# Designing an antibody against a cytochrome b5 heme-binding domain-containing protein

Target sequence: MADKLISAAEVAKHTTAESCWVTLYGKVYDITEFLPSHPGGSKIILQLAGADATEEYDPIHPPGTLEENLKPEALLGSIDPATVEEEAPQKEETKVQSSK

Starting antibody Fv, numbered sequentially along each chain: VH: QVQLVQSGAEVKKPGASVKVSCKASGYTAVFDQTSWVRQAPGQGIEWMGWIYLNIGATNYAQKVQGRVTMTTDRSTSTAYMDLRSLRSDDTAVYYCARRLSFLIRPNRRFRRVLVWGQGTTVTVSS VL: DVVMTQSPLSLPVTLGQPASISCRSSQSLRRYDGPPRLNWFQQRPGQSPRRLIYKASYRASGVPDRFSGSGSGTDFTLKISRVEAEDVGFYYCMQDLYPPYTFGGGTKVEIK

Structure prediction before any mutation:
Amino acid sequence: MADKLISAAEVAKHTTAESCWVTLYGKVYDITEFLPSHPGGSKIILQLAGADATEEYDPIHPPGTLEENLKPEALLGSIDPATVEEEAPQKEETKVQSSK
Amino acid sequence: QVQLVQSGAEVKKPGASVKVSCKASGYTAVFDQTSWVRQAPGQGIEWMGWIYLNIGATNYAQKVQGRVTMTTDRSTSTAYMDLRSLRSDDTAVYYCARRLSFLIRPNRRFRRVLVWGQGTTVTVSS
Amino acid sequence: DVVMTQSPLSLPVTLGQPASISCRSSQSLRRYDGPPRLNWFQQRPGQSPRRLIYKASYRASGVPDRFSGSGSGTDFTLKISRVEAEDVGFYYCMQDLYPPYTFGGGTKVEIK
Repeated sequence: MADKLISAAEVAKHTTAESCWVTLYGKVYDITEFLPSHPGGSKIILQLAGADATEEYDPIHPPGTLEENLKPEALLGSIDPATVEEEAPQKEETKVQSSK
Repeated sequence: QVQLVQSGAEVKKPGASVKVSCKASGYTAVFDQTSWVRQAPGQGIEWMGWIYLNIGATNYAQKVQGRVTMTTDRSTSTAYMDLRSLRSDDTAVYYCARRLSFLIRPNRRFRRVLVWGQGTTVTVSS
Repeated sequence: DVVMTQSPLSLPVTLGQPASISCRSSQSLRRYDGPPRLNWFQQRPGQSPRRLIYKASYRASGVPDRFSGSGSGTDFTLKISRVEAEDVGFYYCMQDLYPPYTFGGGTKVEIK
């Protein structure tokens, strides 16, 4: 179960309060059931849903936070590294200015 | 392009306080962690602490614990560092460095950058 | 605190030749199976630092591909494949996993 490889595209489908997945440290978690209980609110998680949120998660949460707050069943598997596009900066002409 | 602009140079006497600002422009980020670091003349770089703009959580280095307060103004995207009870060994260039995450549509990916301010020279002398 | 040890402290190089800077941390910079939280910064004379490498091996935006990073766990290397005149300055490694975030002592790169 935890050895299952999950594509980045599959994770990206799960971006709603009814089905919310995130990738953390290469593992894919279904955090749908946890959303209402998150102390920082559900909105910030939903902004990160469907994506790798390790960089935003890591500096805030002490070790052990995942285990203390998520049921073992929340761990769905591992991200398939072949399907992950590197988080590289946009090329020089791409505009990532404010969203319209 | 994100640009950070820090407040101007300051000259202070021992015992005074200084408040340095760091304003970001040209962006709306979903994540903003602002670190403050300093570099004494001819020395390396020392981390002073960080603050998360959106939630106000802080972490201060032991050496400045009790003398530093970091705050934010979300409406202007400005971070502040207030250092009190200044000593001559607080003389340094103070930098803000901001880790920013932007949501890239439609693929739900993030563009993550680290941007440095231009630095603020604080001189503490009798 | 995580101690970051850089070597060499001074690195005179010939234009067009490679350069290599080492950084060692006193403990692992990985949490779980994540990438190492190791950064390399360049500080040209009179300028603010700029990030060259993050997560040990990822090049920051606008950084020339002659810069590369490698390493795992506790041992890390920054390489410049062919040094150019604009590469003069100080280079720092920095860990951003465990507060207080800590920098190496720096490496001065200069053209001989």

All structures and binding effects here come from computation, so treat them as plausible estimates rather than measurements.

## Round 1: heavy F110L

Heavy Phe110, in CDR-H3, rests against target Leu48 and Ala51. Is F110L expected to increase affinity?

Prediction: Yes, an increase is expected, and this design becomes the template, the best so far and the base for further mutations.

Leucine keeps both contacts as the binder shifts position. This small hydrophobic patch may accommodate a branched side chain more easily than a ring.

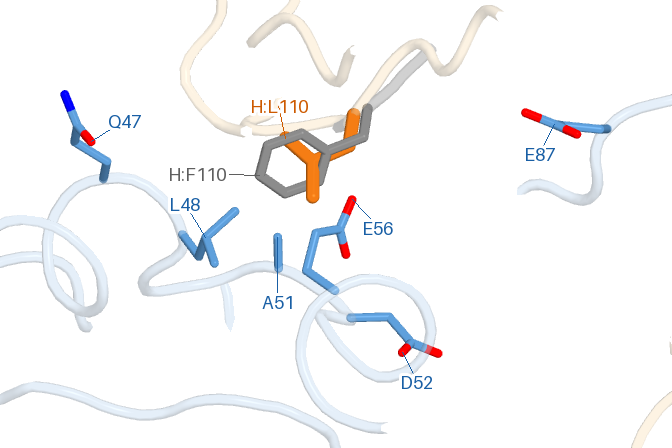
Heavy F110L near target Leu48 and Ala51, with the old side chain gray, the new one orange and the target's residues blue. These views use one predicted model apiece and draw its polar contacts as dashes; only those that persist from model to model count as bonds in the text.

## Round 2: heavy R108L

Heavy Arg108, in CDR-H3, touches target Ala12 and Thr15 and hydrogen-bonds to the Ala49 backbone. Is the binder worse after R108L?

Prediction: Yes, it binds worse than the template.

Leucine keeps only the Ala12 contact. Its side chain cannot donate a hydrogen bond and nothing else steps in, which probably explains the loss.

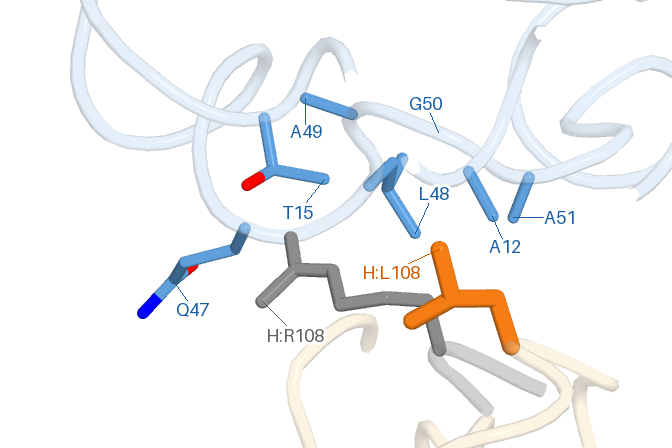
Heavy R108L near target Ala12, Thr15 and Ala49.

## Round 3: light Y58W

Light Tyr58, in CDR-L2, grazes the target from Glu86 to Pro89. How does Y58W compare with the template?

Prediction: It probably matches the template, which stays unchanged.

Tryptophan only brushes target Glu86 and Glu93, while a shift brings heavy Arg109 against Glu85. A larger ring seems to find little to grip on this acidic stretch.

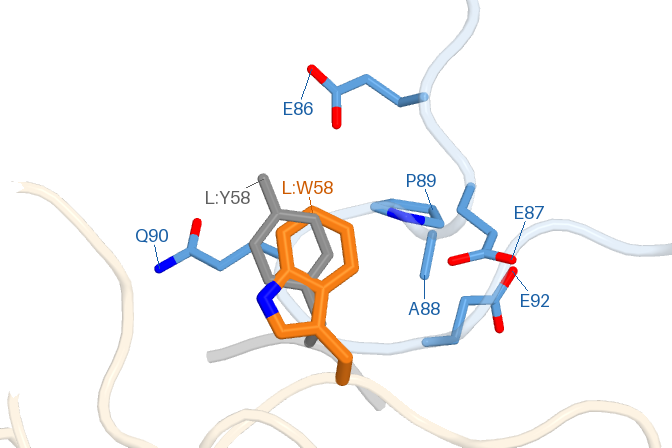
Light Y58W beside target Glu86 to Gln90.

## Round 4: heavy N54Q / light R37N

Heavy Asn54, in CDR-H2, just reaches target Ile44. Light Arg37, in CDR-L1, forms salt bridges with target Glu55 and Asp58. What would you expect from N54Q/R37N?

Prediction: Expect stronger binding, probably. Both mutations enter the template.

Glutamine, one methylene longer, settles against Ile44, while light Asn37 has no steady target contact. Better packing may outweigh the lost salt bridges, but this round cannot separate the two mutations.

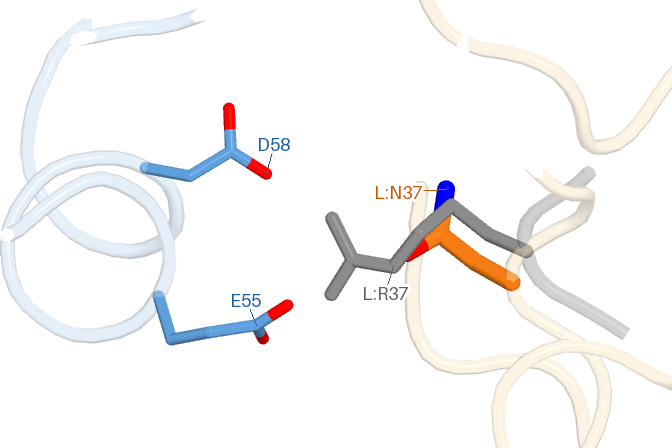
Light R37N near target Glu55 and Asp58.

## Round 5: light Y32D

Light Tyr32, in CDR-L1, lies against target Tyr25. Would you expect Y32D to destabilise the complex?

Prediction: Yes, the complex is likely destabilised, so tyrosine stays.

Aspartate loses the contact, and the binder shifts so that light Arg31 hydrogen-bonds to Tyr25. That bond apparently cannot replace the packing between two aromatic residues.

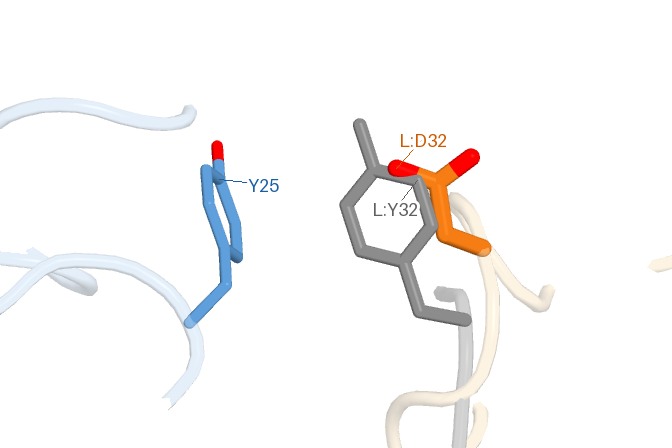
Light Y32D beside target Tyr25.

## Round 6: heavy R108D

Heavy Arg108 still meets target Ala12, Thr15 and the Ala49 backbone. Is R108D expected to increase affinity?

Prediction: No; a decrease is expected, and the template stands.

Aspartate only skims target Ala12, Gly50 and Ala51, and heavy Gln54 loses Ile44 as the binder moves. As with leucine, the backbone hydrogen bond goes unreplaced, and a negative charge probably suits this acidic target poorly.

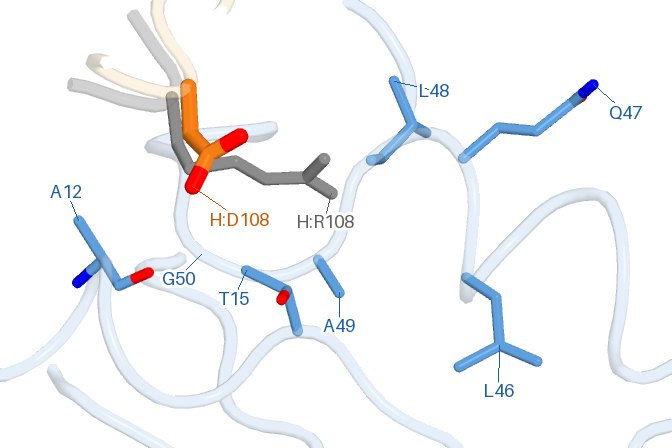
Heavy R108D near target Ala12, Thr15 and Leu46 to Gly50.

## Round 7: heavy Q54N / light Y32G

Heavy Gln54 sits against target Ile44, and light Tyr32 against target Tyr25. Is the binder worse after Q54N/Y32G?

Prediction: Yes, it binds worse, and neither mutation is kept.

Asparagine only grazes target Ile44 and Gln47, and glycine leaves Tyr25, which again hydrogen-bonds to light Arg31. Both mutations remove packing, so either could be responsible.

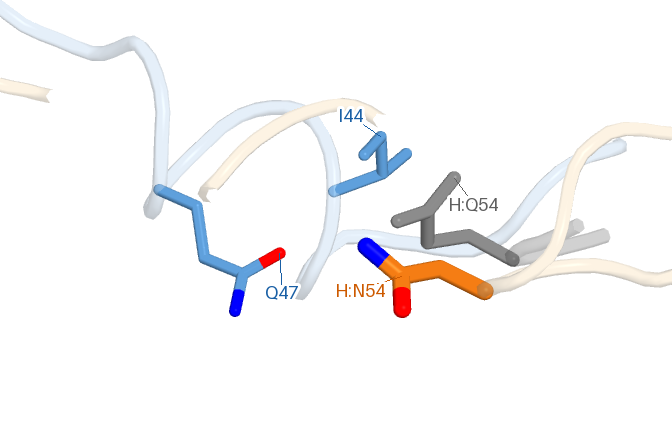
Heavy Q54N near target Ile44 and Gln47.

## Round 8: heavy R108S

Heavy Arg108 spans target Ala12 and Thr15 and bonds to the Ala49 backbone. How does R108S compare with the template?

Prediction: It probably matches the template, and arginine is retained.

Serine nestles against target Ala12, Gly50 and Ala51. In the shifted complex, heavy Arg105 takes over the Thr15 contact and the Ala49 hydrogen bond. This rescue, absent with leucine and aspartate, suggests that the interactions matter more than which residue supplies them.

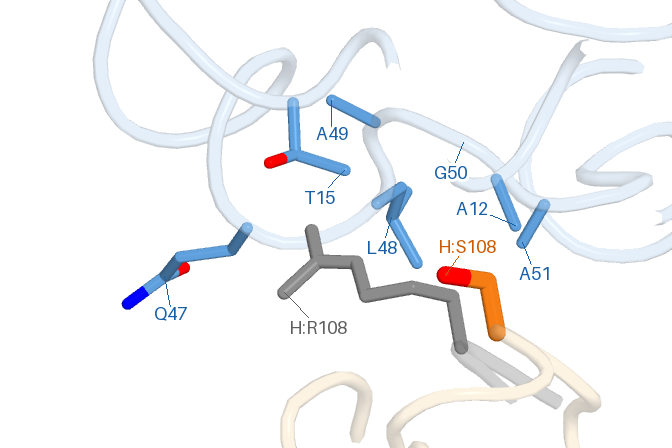
Heavy R108S near target Ala12, Thr15 and Ala49 to Ala51.

## Round 9: heavy F102G

Heavy Phe102, in CDR-H3, has no steady target contact in this template. What would you expect from F102G?

Prediction: Expect weaker binding, likely, so phenylalanine stays.

Glycine makes no steady contact either, but the binder shifts and heavy Arg108 loses target Ala12. Direct contacts at position 102 do not explain the result; glycine may make the loop too flexible.

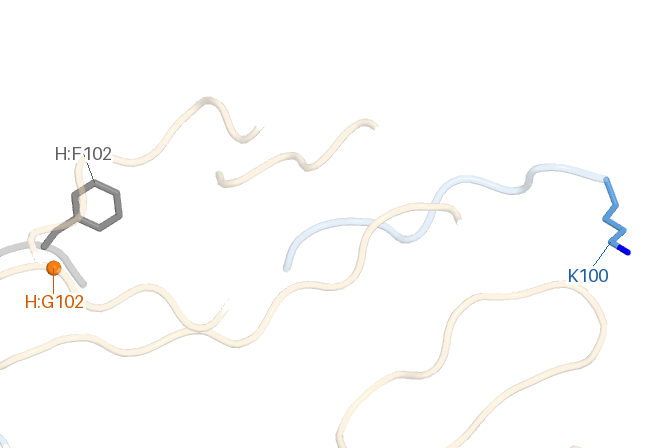
Heavy F102G with target Lys100.

## Round 10: heavy V30P / light Y32L

Heavy Val30, in CDR-H1, lightly touches target Ile44, Gln47 and Leu48, while light Tyr32 contacts target Tyr25. Would you expect V30P/Y32L to destabilise the complex?

Prediction: Yes, the complex is likely destabilised, and the pair is dropped.

Proline presses against Gln47, but leucine, although hydrophobic, fails to hold Tyr25. Losing that contact fits the other Tyr32 replacements, though proline may also contribute.

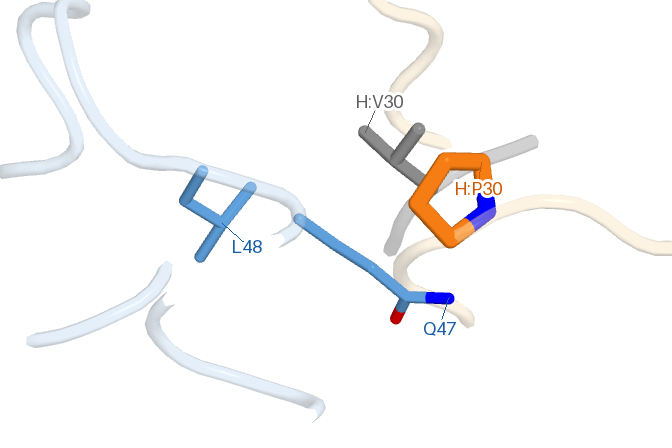
Heavy V30P near target Gln47 and Leu48.

## Round 11: light Y58N

Light Tyr58 now makes no steady contact with the target. Is Y58N expected to increase affinity?

Prediction: No; little change is expected, and the template stays as it is.

Asparagine also remains unengaged. Heavy Arg112 gains a salt bridge with target Glu87, packing with Gln90 and a backbone hydrogen bond with Lys91, without evident benefit. With both larger and smaller residues tolerated, light position 58 appears peripheral.

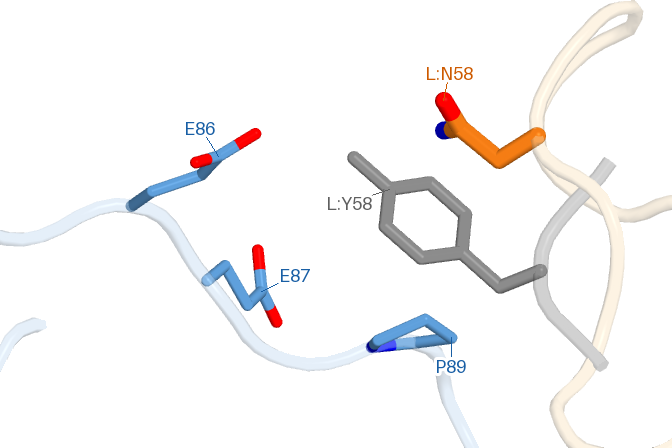
Light Y58N near target Glu86, Glu87 and Pro89.

## Round 12: heavy F31V

Heavy Phe31, in CDR-H1, leans on target Glu56. Is the binder worse after F31V?

Prediction: No, it binds better, and Val31 joins the template.

Valine keeps Glu56 and adds target Leu48 as the binder shifts. Echoing F110L, a compact aliphatic side chain seems to fit beside Leu48 better than phenylalanine does.

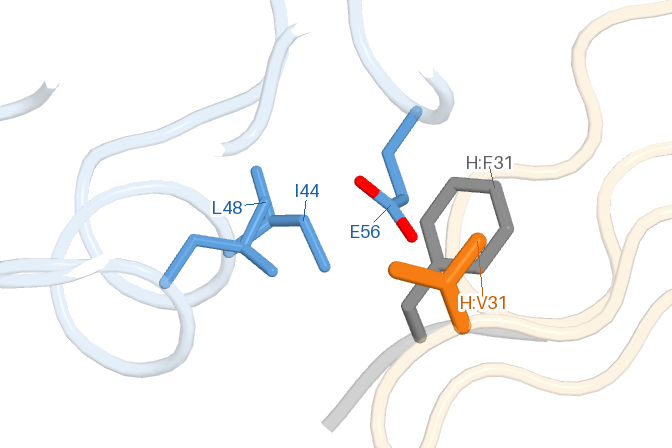
Heavy F31V near target Ile44, Leu48 and Glu56.

## Round 13: heavy N107T / light R31Y

Heavy Asn107, in CDR-H3, hydrogen-bonds to target Glu85. Light Arg31, in CDR-L1, touches target Tyr25 and forms a salt bridge with Asp58. How does N107T/R31Y compare with the template?

Prediction: It probably underperforms the template and is set aside.

Threonine only brushes target Ala12. Tyrosine contacts Tyr25 and Asp58 and hydrogen-bonds to Tyr25, but cannot form a salt bridge. Heavy Arg108 gains target Gly50 but loses its Leu46 backbone bond, and heavy Arg109 loses its Glu85 salt bridge. These polar losses are the likely cost, and either mutation could contribute.

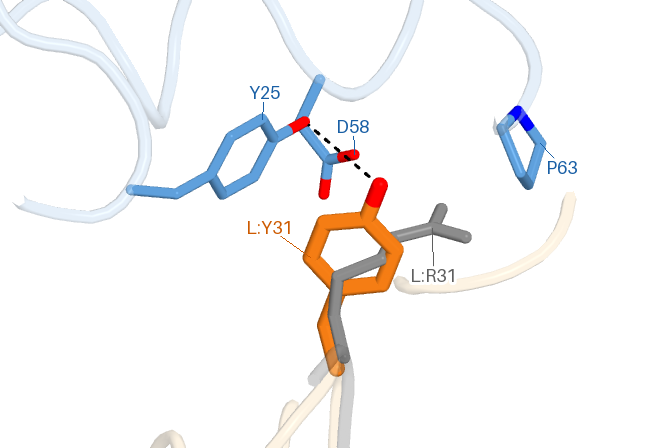
Light R31Y near target Tyr25, Asp58 and Pro63.

## Round 14: heavy V30F

Heavy Val30 grazes target Ile44, Gln47 and Leu48. What would you expect from V30F?

Prediction: Expect weaker binding, likely, so valine remains.

Phenylalanine lies against Gln47 and Leu48, heavy Leu103 reaches Gln47, and heavy Arg112 gains a salt bridge with target Glu55. However, heavy Val31 loses Leu48 and heavy Asn107 loses Glu85. The ring may earn its contacts by displacing more useful ones.

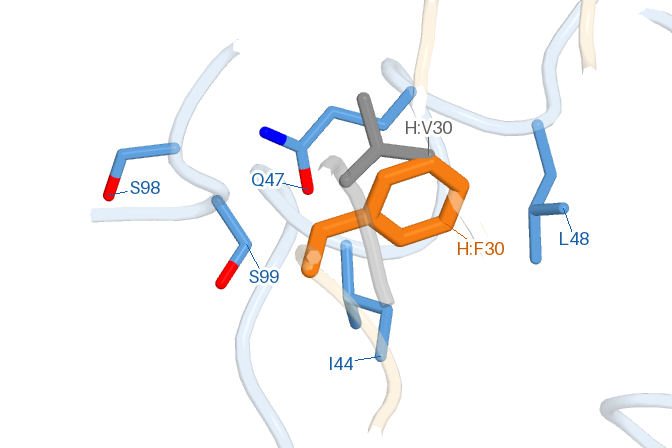
Heavy V30F near target Ile44, Gln47 and Leu48.

## Round 15: light R31Y

Light Arg31 touches target Tyr25 and pairs with Asp58. Would you expect R31Y alone to destabilise the complex?

Prediction: Yes, the complex is likely destabilised by a large margin, and arginine stays.

Tyrosine packs against target Tyr25, Asp58 and Pro63, but the salt bridge is gone. The positive charge appears to be worth much more than the extra packing.

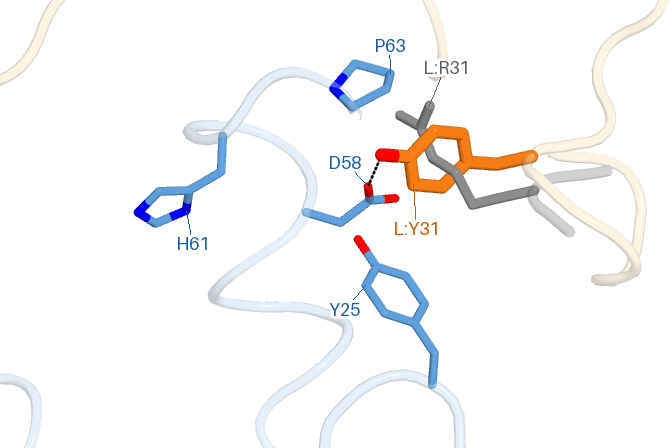
Light R31Y near target Tyr25, Asp58, His61 and Pro63.

## Round 16: heavy Y52F / light R31Y

Heavy Tyr52, in CDR-H2, rests on target Ile60, and light Arg31 engages target Tyr25 and Asp58. Is Y52F/R31Y expected to increase affinity?

Prediction: No; a large decrease is expected, and both mutations are discarded.

Phenylalanine keeps Ile60 and adds target Pro59, while the Asp58 salt bridge and the heavy Asn107 bond to target Glu85 disappear. R31Y alone could account for the drop, so Y52F remains hard to judge.

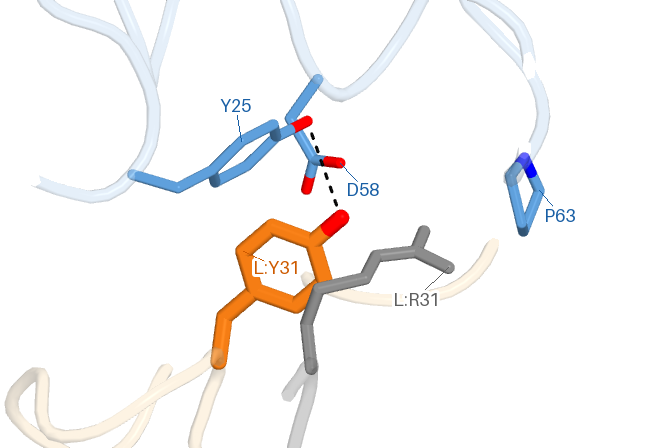
Light R31Y with target Tyr25, Asp58 and Pro63.

## Round 17: light N37R

Light Asn37 has no steady target contact. Is the binder worse after N37R restores the original arginine?

Prediction: No, it binds about the same, and asparagine is kept.

Arginine only grazes target Glu55, without recovering its old salt bridges. New bridges from heavy Arg112 to Glu55 and from light Lys55 to target Glu87 bring no clear gain. This hints that N54Q drove the improvement in round 4, although the template has changed since then.

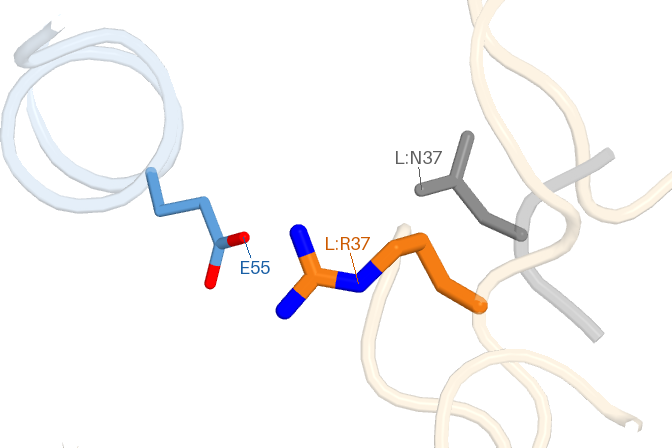
Light N37R near target Glu55.

## The resulting design

The best design comes from round 12. It carries heavy F31V/N54Q/F110L and light R37N, has a confidently modelled interface, and is predicted to bind far better than the starting antibody.

Final sequence: VH: QVQLVQSGAEVKKPGASVKVSCKASGYTAVVDQTSWVRQAPGQGIEWMGWIYLQIGATNYAQKVQGRVTMTTDRSTSTAYMDLRSLRSDDTAVYYCARRLSFLIRPNRRLRRVLVWGQGTTVTVSS VL: DVVMTQSPLSLPVTLGQPASISCRSSQSLRRYDGPPNLNWFQQRPGQSPRRLIYKASYRASGVPDRFSGSGSGTDFTLKISRVEAEDVGFYYCMQDLYPPYTFGGGTKVEIK

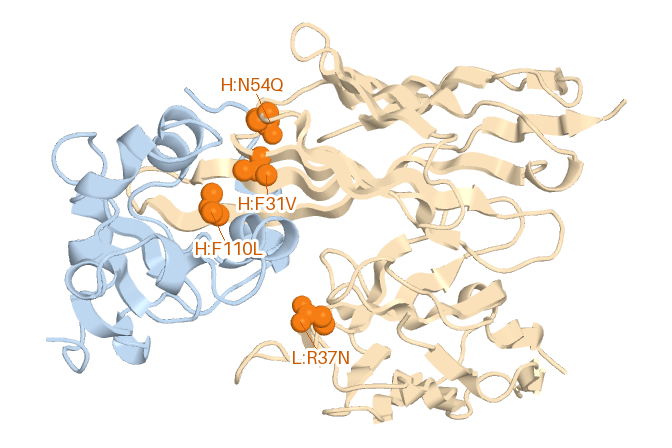
The final complex, with the target pale blue, the binder pale orange and the side chains that differ from the start shown as orange spheres.

## What this target wants

The predictions favor compact aliphatic side chains around target Leu48: heavy Val31 and Leu110, with no ring at heavy 30. They also favor enough reach at heavy 54 to meet target Ile44, and an aromatic residue at light 32 against target Tyr25.

The clearest charge preference is light Arg31 opposite target Asp58. The backbone of target Ala49 appears to need a hydrogen-bond donor, supplied by heavy Arg108 or, when serine takes its place, Arg105. Other modelled contacts, never tested singly, join heavy Tyr52 to target Ile60, heavy Asn107 and Arg109 to Glu85, heavy Ser101 and Arg112 to Glu56, and light Lys55 to Glu55.

Light positions 37 and 58 look tolerant. The predictions argue against trading the light Arg31 charge for packing, removing the light Tyr32 ring, placing leucine or aspartate at heavy 108, or putting glycine at heavy 102.